Antibody substitutions against a Lactobacillus merR-type domain

The target is an HTH merR-type domain-containing protein from Lactobacillus: MSKIDRFEVADRLGVTTRTLRRWNNQGRLVPFRDATNHPYYTTDQIENFLMKGHKIKHRIIWTSKHLNKTKLVTLLSKYSKEYLVLQSSNISLGEDIQLSRIITYALNYQLGELIICKDQLINQQAFEVLRTFLRRFNVKVTSID

The starting antibody Fv, numbered sequentially along each chain, is: VH: EVKLVESEGGLVQPGSSMKFSCTASGFTFRIYAMAWVRQVPGKGLEWVANIYLLGGKTDYLDSLKSRFIISRDNAKNILYLQMSSLKSEDTATYYCARTRYRKGMEYWGQGTTLTVSS VL: DIVMTQSQKFMSTSVGDRVSVTCKASQNIGDRLAWYQQKPGQSPKALIYSASNRASGVPDRFTGSGSGTDFTLTINNVQSEDLAYFCQQYNSKPYTFGGGTKLEIK

A model of the two together, with the target as the first chain:
Amino acid sequence: MSKIDRFEVADRLGVTTRTLRRWNNQGRLVPFRDATNHPYYTTDQIENFLMKGHKIKHRIIWTSKHLNKTKLVTLLSKYSKEYLVLQSSNISLGEDIQLSRIITYALNYQLGELIICKDQLINQQAFEVLRTFLRRFNVKVTSID
Amino acid sequence: EVKLVESEGGLVQPGSSMKFSCTASGFTFRIYAMAWVRQVPGKGLEWVANIYLLGGKTDYLDSLKSRFIISRDNAKNILYLQMSSLKSEDTATYYCARTRYRKGMEYWGQGTTLTVSS
Amino acid sequence: DIVMTQSQKFMSTSVGDRVSVTCKASQNIGDRLAWYQQKPGQSPKALIYSASNRASGVPDRFTGSGSGTDFTLTINNVQSEDLAYFCQQYNSKPYTFGGGTKLEIK
Repeated sequence: MSKIDRFEVADRLGVTTRTLRRWNNQGRLVPFRDATNHPYYTTDQIENFLMKGHKIKHRIIWTSKHLNKTKLVTLLSKYSKEYLVLQSSNISLGEDIQLSRIITYALNYQLGELIICKDQLINQQAFEVLRTFLRRFNVKVTSID
Repeated sequence: EVKLVESEGGLVQPGSSMKFSCTASGFTFRIYAMAWVRQVPGKGLEWVANIYLLGGKTDYLDSLKSRFIISRDNAKNILYLQMSSLKSEDTATYYCARTRYRKGMEYWGQGTTLTVSS
Repeated sequence: DIVMTQSQKFMSTSVGDRVSVTCKASQNIGDRLAWYQQKPGQSPKALIYSASNRASGVPDRFTGSGSGTDFTLTINNVQSEDLAYFCQQYNSKPYTFGGGTKLEIK
């Protein structure tokens, strides 16, 4: 069991020290204190935290790369920078890497929300099939068109 | 003791896809951040991507993030790099690496070569 | 992006010599600099992290110095192999590398 300071824990997890402080205040990940009252974490503690399923749930905005620029700018202004923006070309859905990424996140229970603009991306029938699939993985699906 | 072994490389045509894996041993894989770095002939070393302990946390070189996906399987101790829409400029030797706060790339794999040529 | 410059692409030297490899960052990176060694046909190997700390198993003939923008890897008692040395900053993404310095043993 090795001791890890808050800066290394934040770096390994891919979060900020502000996030660690928030989790500490919430009781989700509480550091130990050494004799000089400096916080530290243990490798066992981090492993247990990860095993409890504290996975990041991605929030995705999925559009065609041919979406009107004004419409794209308007859409992006409504959502925080934490949304991952995926733009697909006019390629068959079966070969679309962005759709593959979306499905993979969903299969791993790492997708929380999909915002979709169907224009030049996916027809209504294919969208309904995808939405039915994603709902089985607890994904919030919102169509803006 | 720390050992990182990339899967076999290959020759592919532009527009193709390729997936590399990196098998890790000699350390507790699931508690370390991991990286891919590539060595481009004539241009040298280029950082590609990092993946952190929370499997959804990743960072990419901006020019690659639309085509490359880093992922990991902690149960199998495998790091992955999925590459799509490959271009001739993606020709390089790809290394997986273990990375840590303030220590850069601590350990490197043996490397695997991708050649993208028509 | 932070540009890492190794101004000497090649350096001629002899076995037993003392050689200094320089690396310059385009902006202040503090001590967030690593040095790597690469032998022909092999992957890079970590030598120095945080500008001056030797990685595990690295002989004390390798010494890193500098901070901010100007960094030096000093190699005492140069060995008989052709070797390349690269610097890397990890202060800011993207984490960029120097172009490398190859020692040519005469």

All structures and changes in binding here come from computation, not experiment.

Problem: With the starting design as the reference, what does heavy K57→Y in CDR-H2 do?

Solution: The variant ranks lower. The lysine lies against target G14 and I56, whereas the tyrosine variant has no reliable pose. A rigid ring may fit here less easily than a flexible chain.

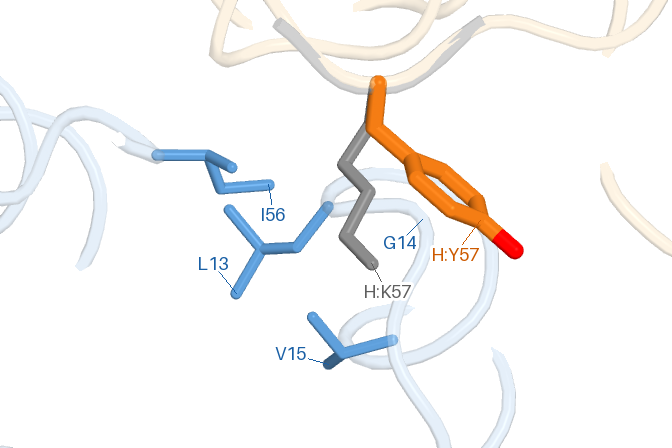
Heavy K57→Y is overlaid on the reference pose near target G14 and I56, with the old side chain gray, the new one orange and target residues blue. These views use one predicted model apiece and draw its polar contacts as dashes; some don't hold up in repeat predictions, and the text doesn't count them.

Problem: How does heavy L53→R, also in CDR-H2, fare?

Solution: It is a poorer predicted binder. The leucine packs against target R12, L13 and L50 and shares a backbone-to-backbone hydrogen bond with R12. The variant cannot be placed with confidence, perhaps because it brings positive charge to a partly hydrophobic patch beside another arginine.

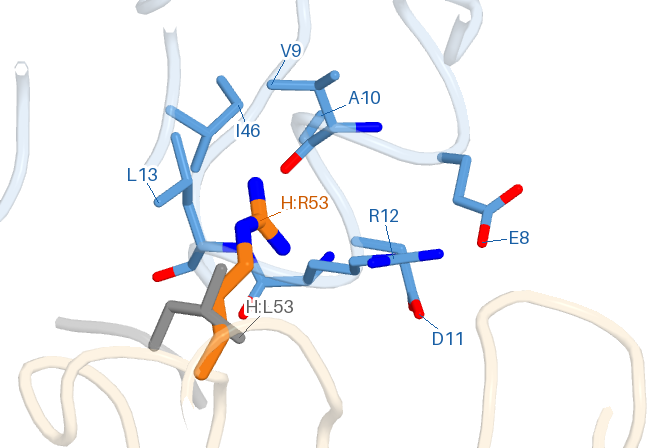
Heavy L53→R is overlaid on the reference pose beside target R12 and L13.

Problem: What follows from combining heavy I31→L in CDR-H1 with heavy R100→K in CDR-H3?

Solution: The pair comes out ahead in the prediction and becomes the reference. Heavy L31 keeps the backbone hydrogen bond to target R12 and the packing on E47, but loses T43. Heavy K100 gives up the salt bridge to target E8 and remains near the like-charged R12. Heavy Y32, L54 and Y101 also lose contacts, so the interface offers no clear explanation, and this step cannot credit either substitution alone.

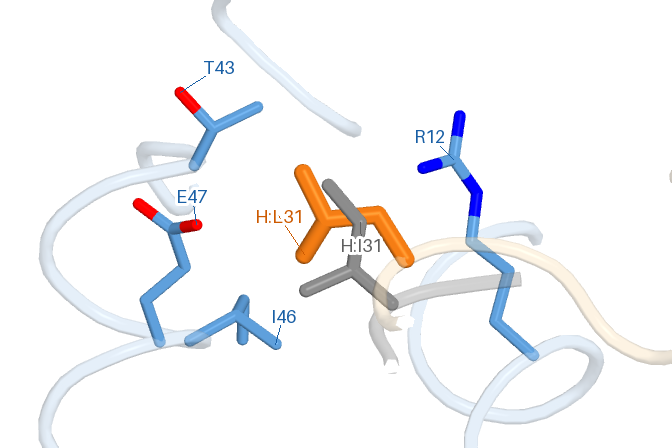
Heavy I31→L is shown with target R12, T43 and E47.

Problem: Can heavy Y52→I replace an aromatic ring in CDR-H2?

Solution: The substitution is predicted to be very damaging. The tyrosine covers target R12, L13 and G14, and with isoleucine no dependable pose emerges. Hydrophobicity alone seems insufficient without the ring's broad face.

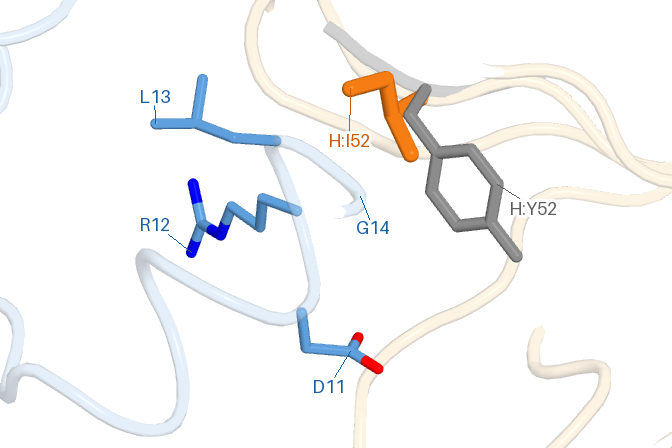
Heavy Y52→I is overlaid on the reference pose against target R12, L13 and G14.

Problem: What happens with heavy A33→E, G56→P and Y101→R together, one in each heavy CDR?

Solution: This variant ranks far lower. In the reference, heavy A33 grazes target R12, heavy G56 makes a backbone hydrogen bond to target H58, and heavy Y101 rests on target F7, E8 and D11. The new charges might seem to complement the target, but the variant's placement is uncertain. Crowding, a constrained backbone or the missing ring could each be responsible.

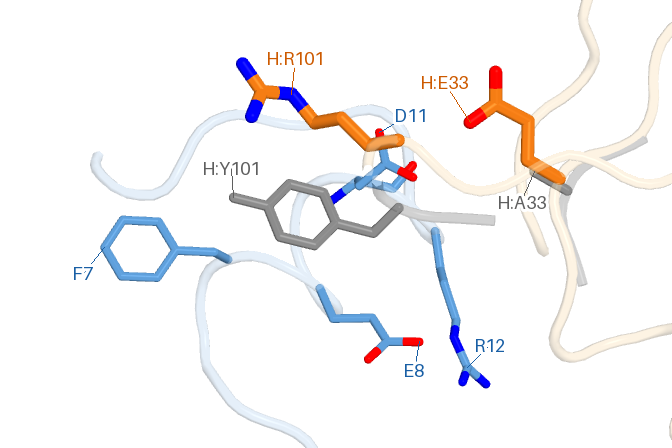
Heavy Y101→R and A33→E are overlaid on the reference pose near target F7, E8, D11 and R12.

Problem: What is the effect of heavy R102→Y in CDR-H3?

Solution: It is a better predicted binder and is carried forward. The arginine has no stable partner, while the tyrosine packs on and hydrogen-bonds to D5, in a target loop. Heavy Y32 also regains target R12, and heavy Y101 adds a backbone hydrogen bond to target E8. A polar ring appears to suit this acidic edge better than a long, mobile cation.

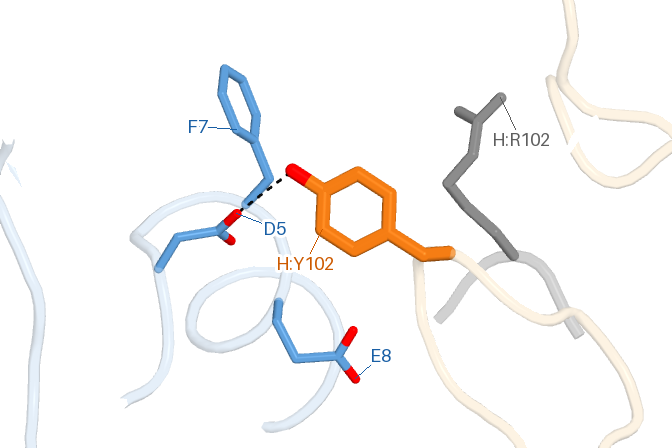
Heavy R102→Y is shown with target D5, F7 and E8.

Problem: Does heavy Y52→D suit a position next to target R12?

Solution: It falls far behind in the prediction. Despite the opposite charges, no credible pose replaces the tyrosine's packing on target R12, L13 and G14. Like isoleucine, aspartate probably cannot cover that stretch.

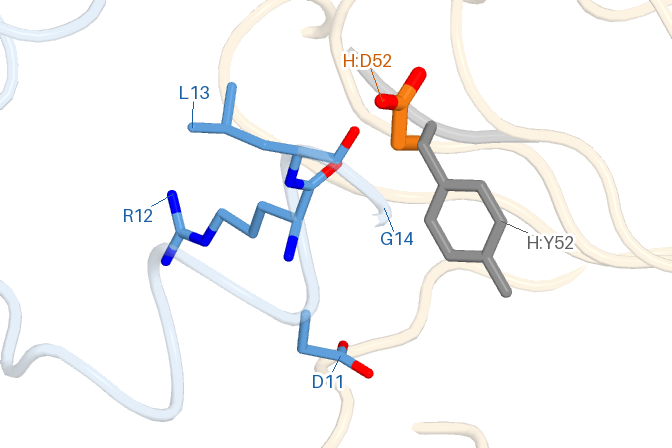
Heavy Y52→D is overlaid on the reference pose by target R12, L13 and G14.

Problem: What if heavy L31→I restores the starting residue in CDR-H1?

Solution: The reversal ranks much lower. Both residues make a backbone hydrogen bond to target R12 and touch T43, and isoleucine even adds E47, so the contacts do not explain the drop. This single substitution does show that the prediction prefers leucine in the present background.

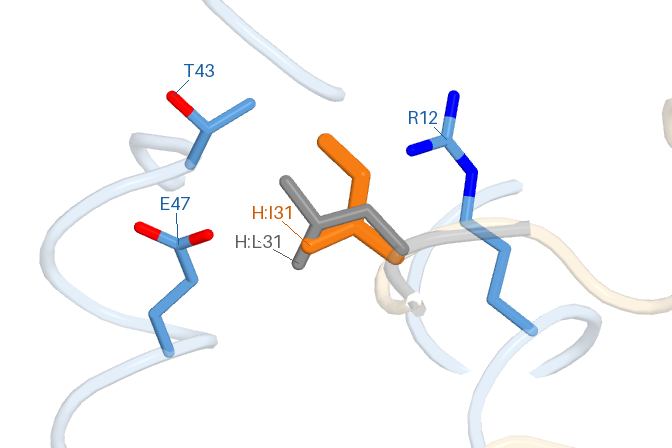
Heavy L31→I is shown among target R12, T43 and E47.

Problem: How does heavy R30→Y in CDR-H1 compare with the reference?

Solution: It is a much poorer predicted binder. The arginine forms a salt bridge with E47 on a target helix. Neutral tyrosine cannot supply that charge pair, which may be why its pose is unresolved.

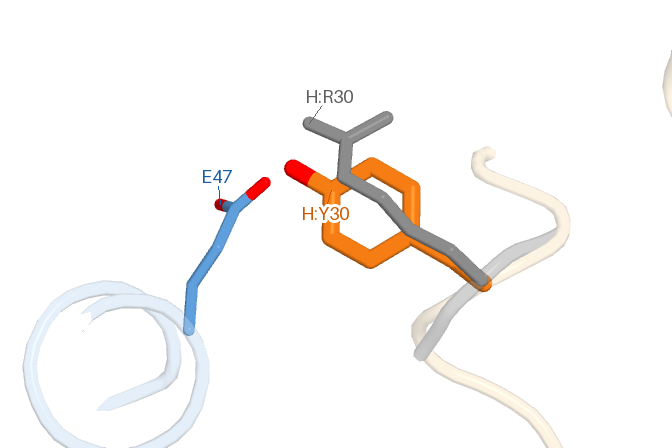
Heavy R30→Y is overlaid on the reference pose next to target E47.

Problem: What does heavy L53→P do to CDR-H2?

Solution: It is predicted to be severely damaging, and leaves no trustworthy pose. Proline restricts the backbone, lacks an amide hydrogen and is shorter than leucine, so it may disturb both the hydrogen bond to target R12 and the packing on L13 and L50. Neither proline nor arginine offers leucine's extended nonpolar shape.

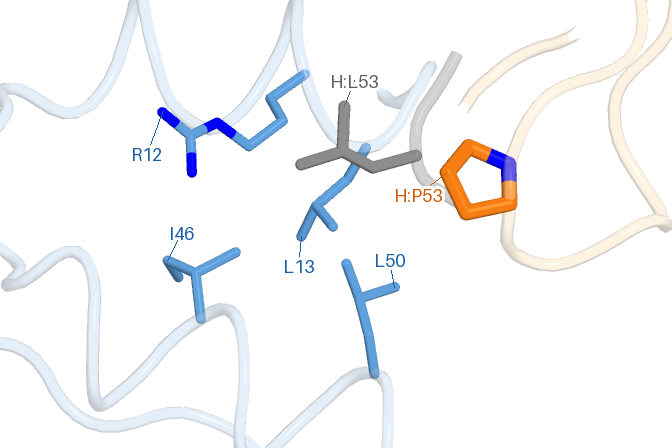
Heavy L53→P is overlaid on the reference pose near target R12, L13 and L50.

Problem: Where does heavy R30→P combined with heavy Y102→S rank?

Solution: It ranks far lower, with no convincing placement. The substitutions remove the side chains that form the salt bridge to target E47 and the hydrogen bond and packing with D5. Their separate costs cannot be read from this step.

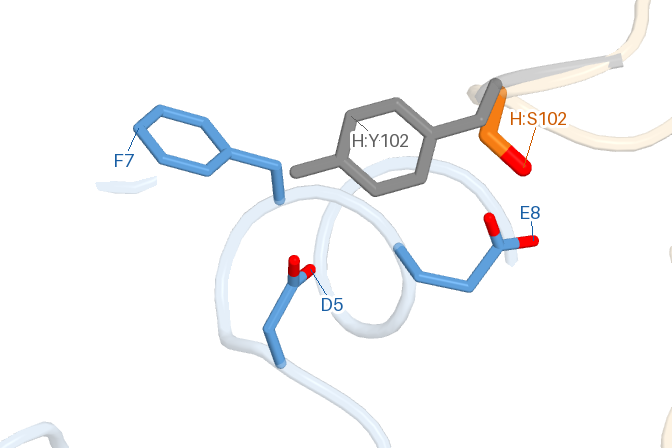
Heavy Y102→S is overlaid on the reference pose near target D5, F7 and E8.

Problem: What about heavy R30→S alone?

Solution: The variant comes out well behind in the prediction, and its pose is uncertain. Serine is small, uncharged and unable to form the salt bridge with target E47. All three replacements at this position remove the positive charge, which suggests that the charge pair matters.

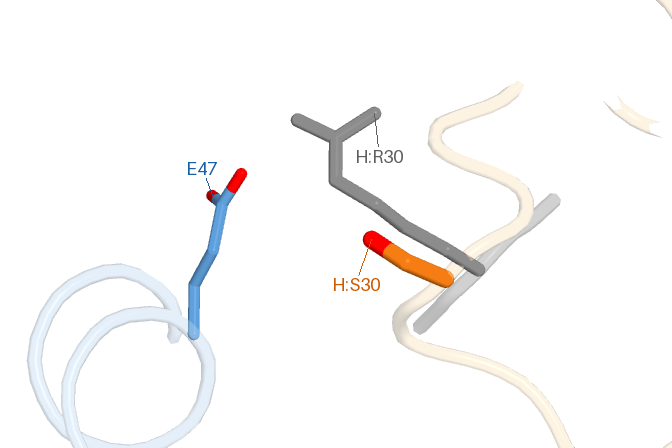
Heavy R30→S is shown with target E47.

Problem: How does heavy G55→E in CDR-H2 affect the design?

Solution: It is predicted to be advantageous and joins the reference. The glycine only brushes target I56, and the glutamate has no lasting target contact. No direct interaction accounts for the gain, though an effect on loop shape or overall charge is possible.

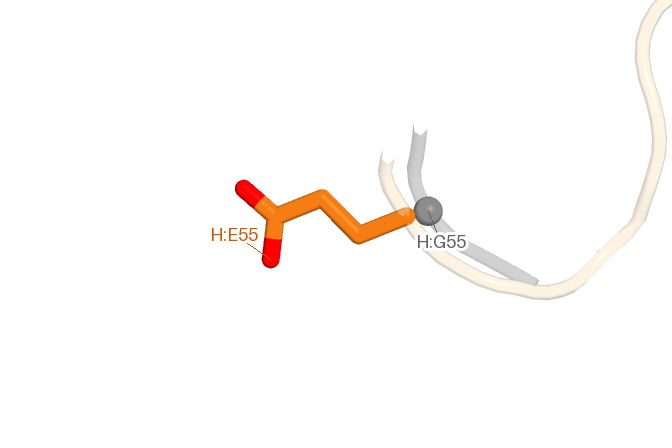
Heavy G55→E is shown with no target residue close enough to draw.

Problem: What comes of heavy K100→T and Y102→H in CDR-H3, together with light I29→V in CDR-L1?

Solution: The combination ranks higher and becomes the reference. Heavy K100 packs on target E8 but sits near the positive R12, whereas threonine only skims E8, D11 and R12, plausibly relieving repulsion. Heavy H102 preserves both interactions with target D5 and adds packing and a backbone hydrogen bond with E8. Light position 29 makes no steady contact before or after. The heavy substitutions offer the likelier explanation, but none of the three is isolated.

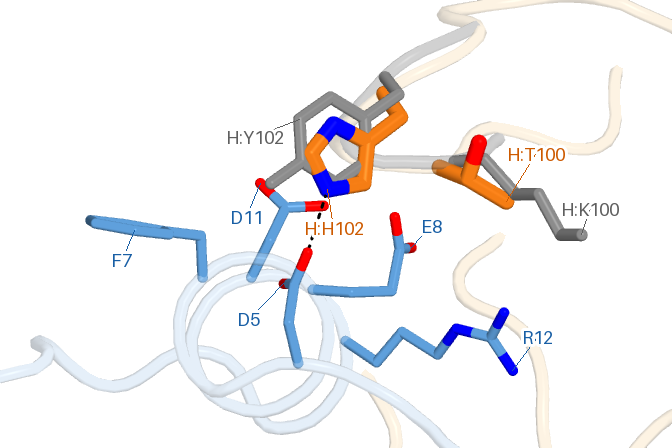
Heavy Y102→H and K100→T are shown with target D5, E8, D11 and R12.

Problem: What results from heavy Y101→M in CDR-H3 with light Y95→L in CDR-L3?

Solution: The pair is predicted to be strongly damaging. Heavy Y101 spans target F7, E8 and D11, but methionine keeps only the packing and backbone hydrogen bond with D11. Neighbouring heavy H102 loses target D5 and its hydrogen bond to E8, and light position 95 loses a faint touch on target D11. The heavy Y101 ring may brace CDR-H3, although the light substitution could share the blame.

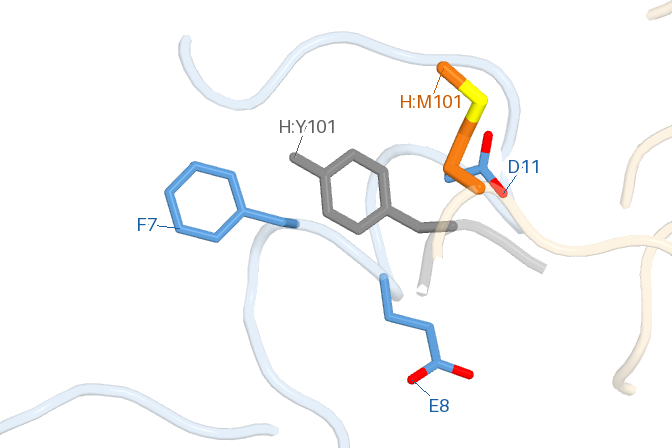
Heavy Y101→M is shown against target F7, E8 and D11.

The best design overall is the reference that carries heavy I31→L, G55→E, R100→T and R102→H with light I29→V. It ranks far above the start and has a confidently predicted interface.

Its sequence is: VH: EVKLVESEGGLVQPGSSMKFSCTASGFTFRLYAMAWVRQVPGKGLEWVANIYLLEGKTDYLDSLKSRFIISRDNAKNILYLQMSSLKSEDTATYYCARTTYHKGMEYWGQGTTLTVSS VL: DIVMTQSQKFMSTSVGDRVSVTCKASQNVGDRLAWYQQKPGQSPKALIYSASNRASGVPDRFTGSGSGTDFTLTINNVQSEDLAYFCQQYNSKPYTFGGGTKLEIK

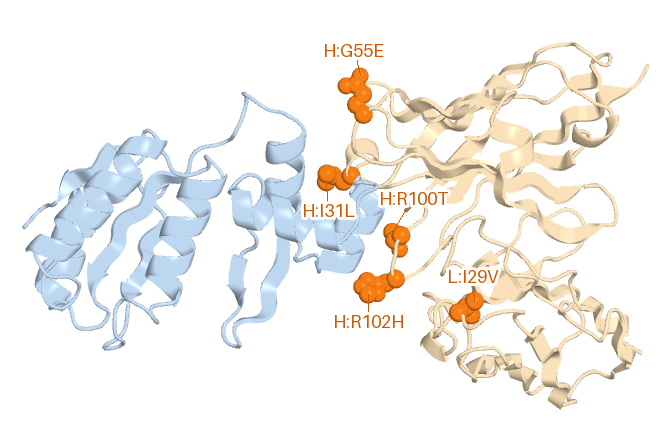
The final complex shows the target in pale blue, the binder in pale orange and the side chains that differ from the start as orange spheres.

Against this target, the predictions favor an interface carried by the heavy CDRs and centred on target R12 and L13. There they favor the broad ring of heavy Y52 and the nonpolar side chain of heavy L53, with backbone hydrogen bonds from heavy L31 and L53 to R12 and supporting packing from heavy Y32 and L54. Target E47 calls for a long positive side chain, heavy R30. The patch formed by target D5, F7, E8 and D11 appears to suit polar rings, with tyrosine at heavy 101 and histidine or tyrosine at heavy 102. Glutamate at heavy 55 is favored without a clear contact, and a small neutral residue at heavy 100 on the evidence of a combined step only.

The predictions argue against removing the charge at heavy 30, returning to isoleucine at heavy 31, giving up the ring at heavy 52 or probably 101, and placing arginine or proline at heavy 53 or tyrosine at heavy 57.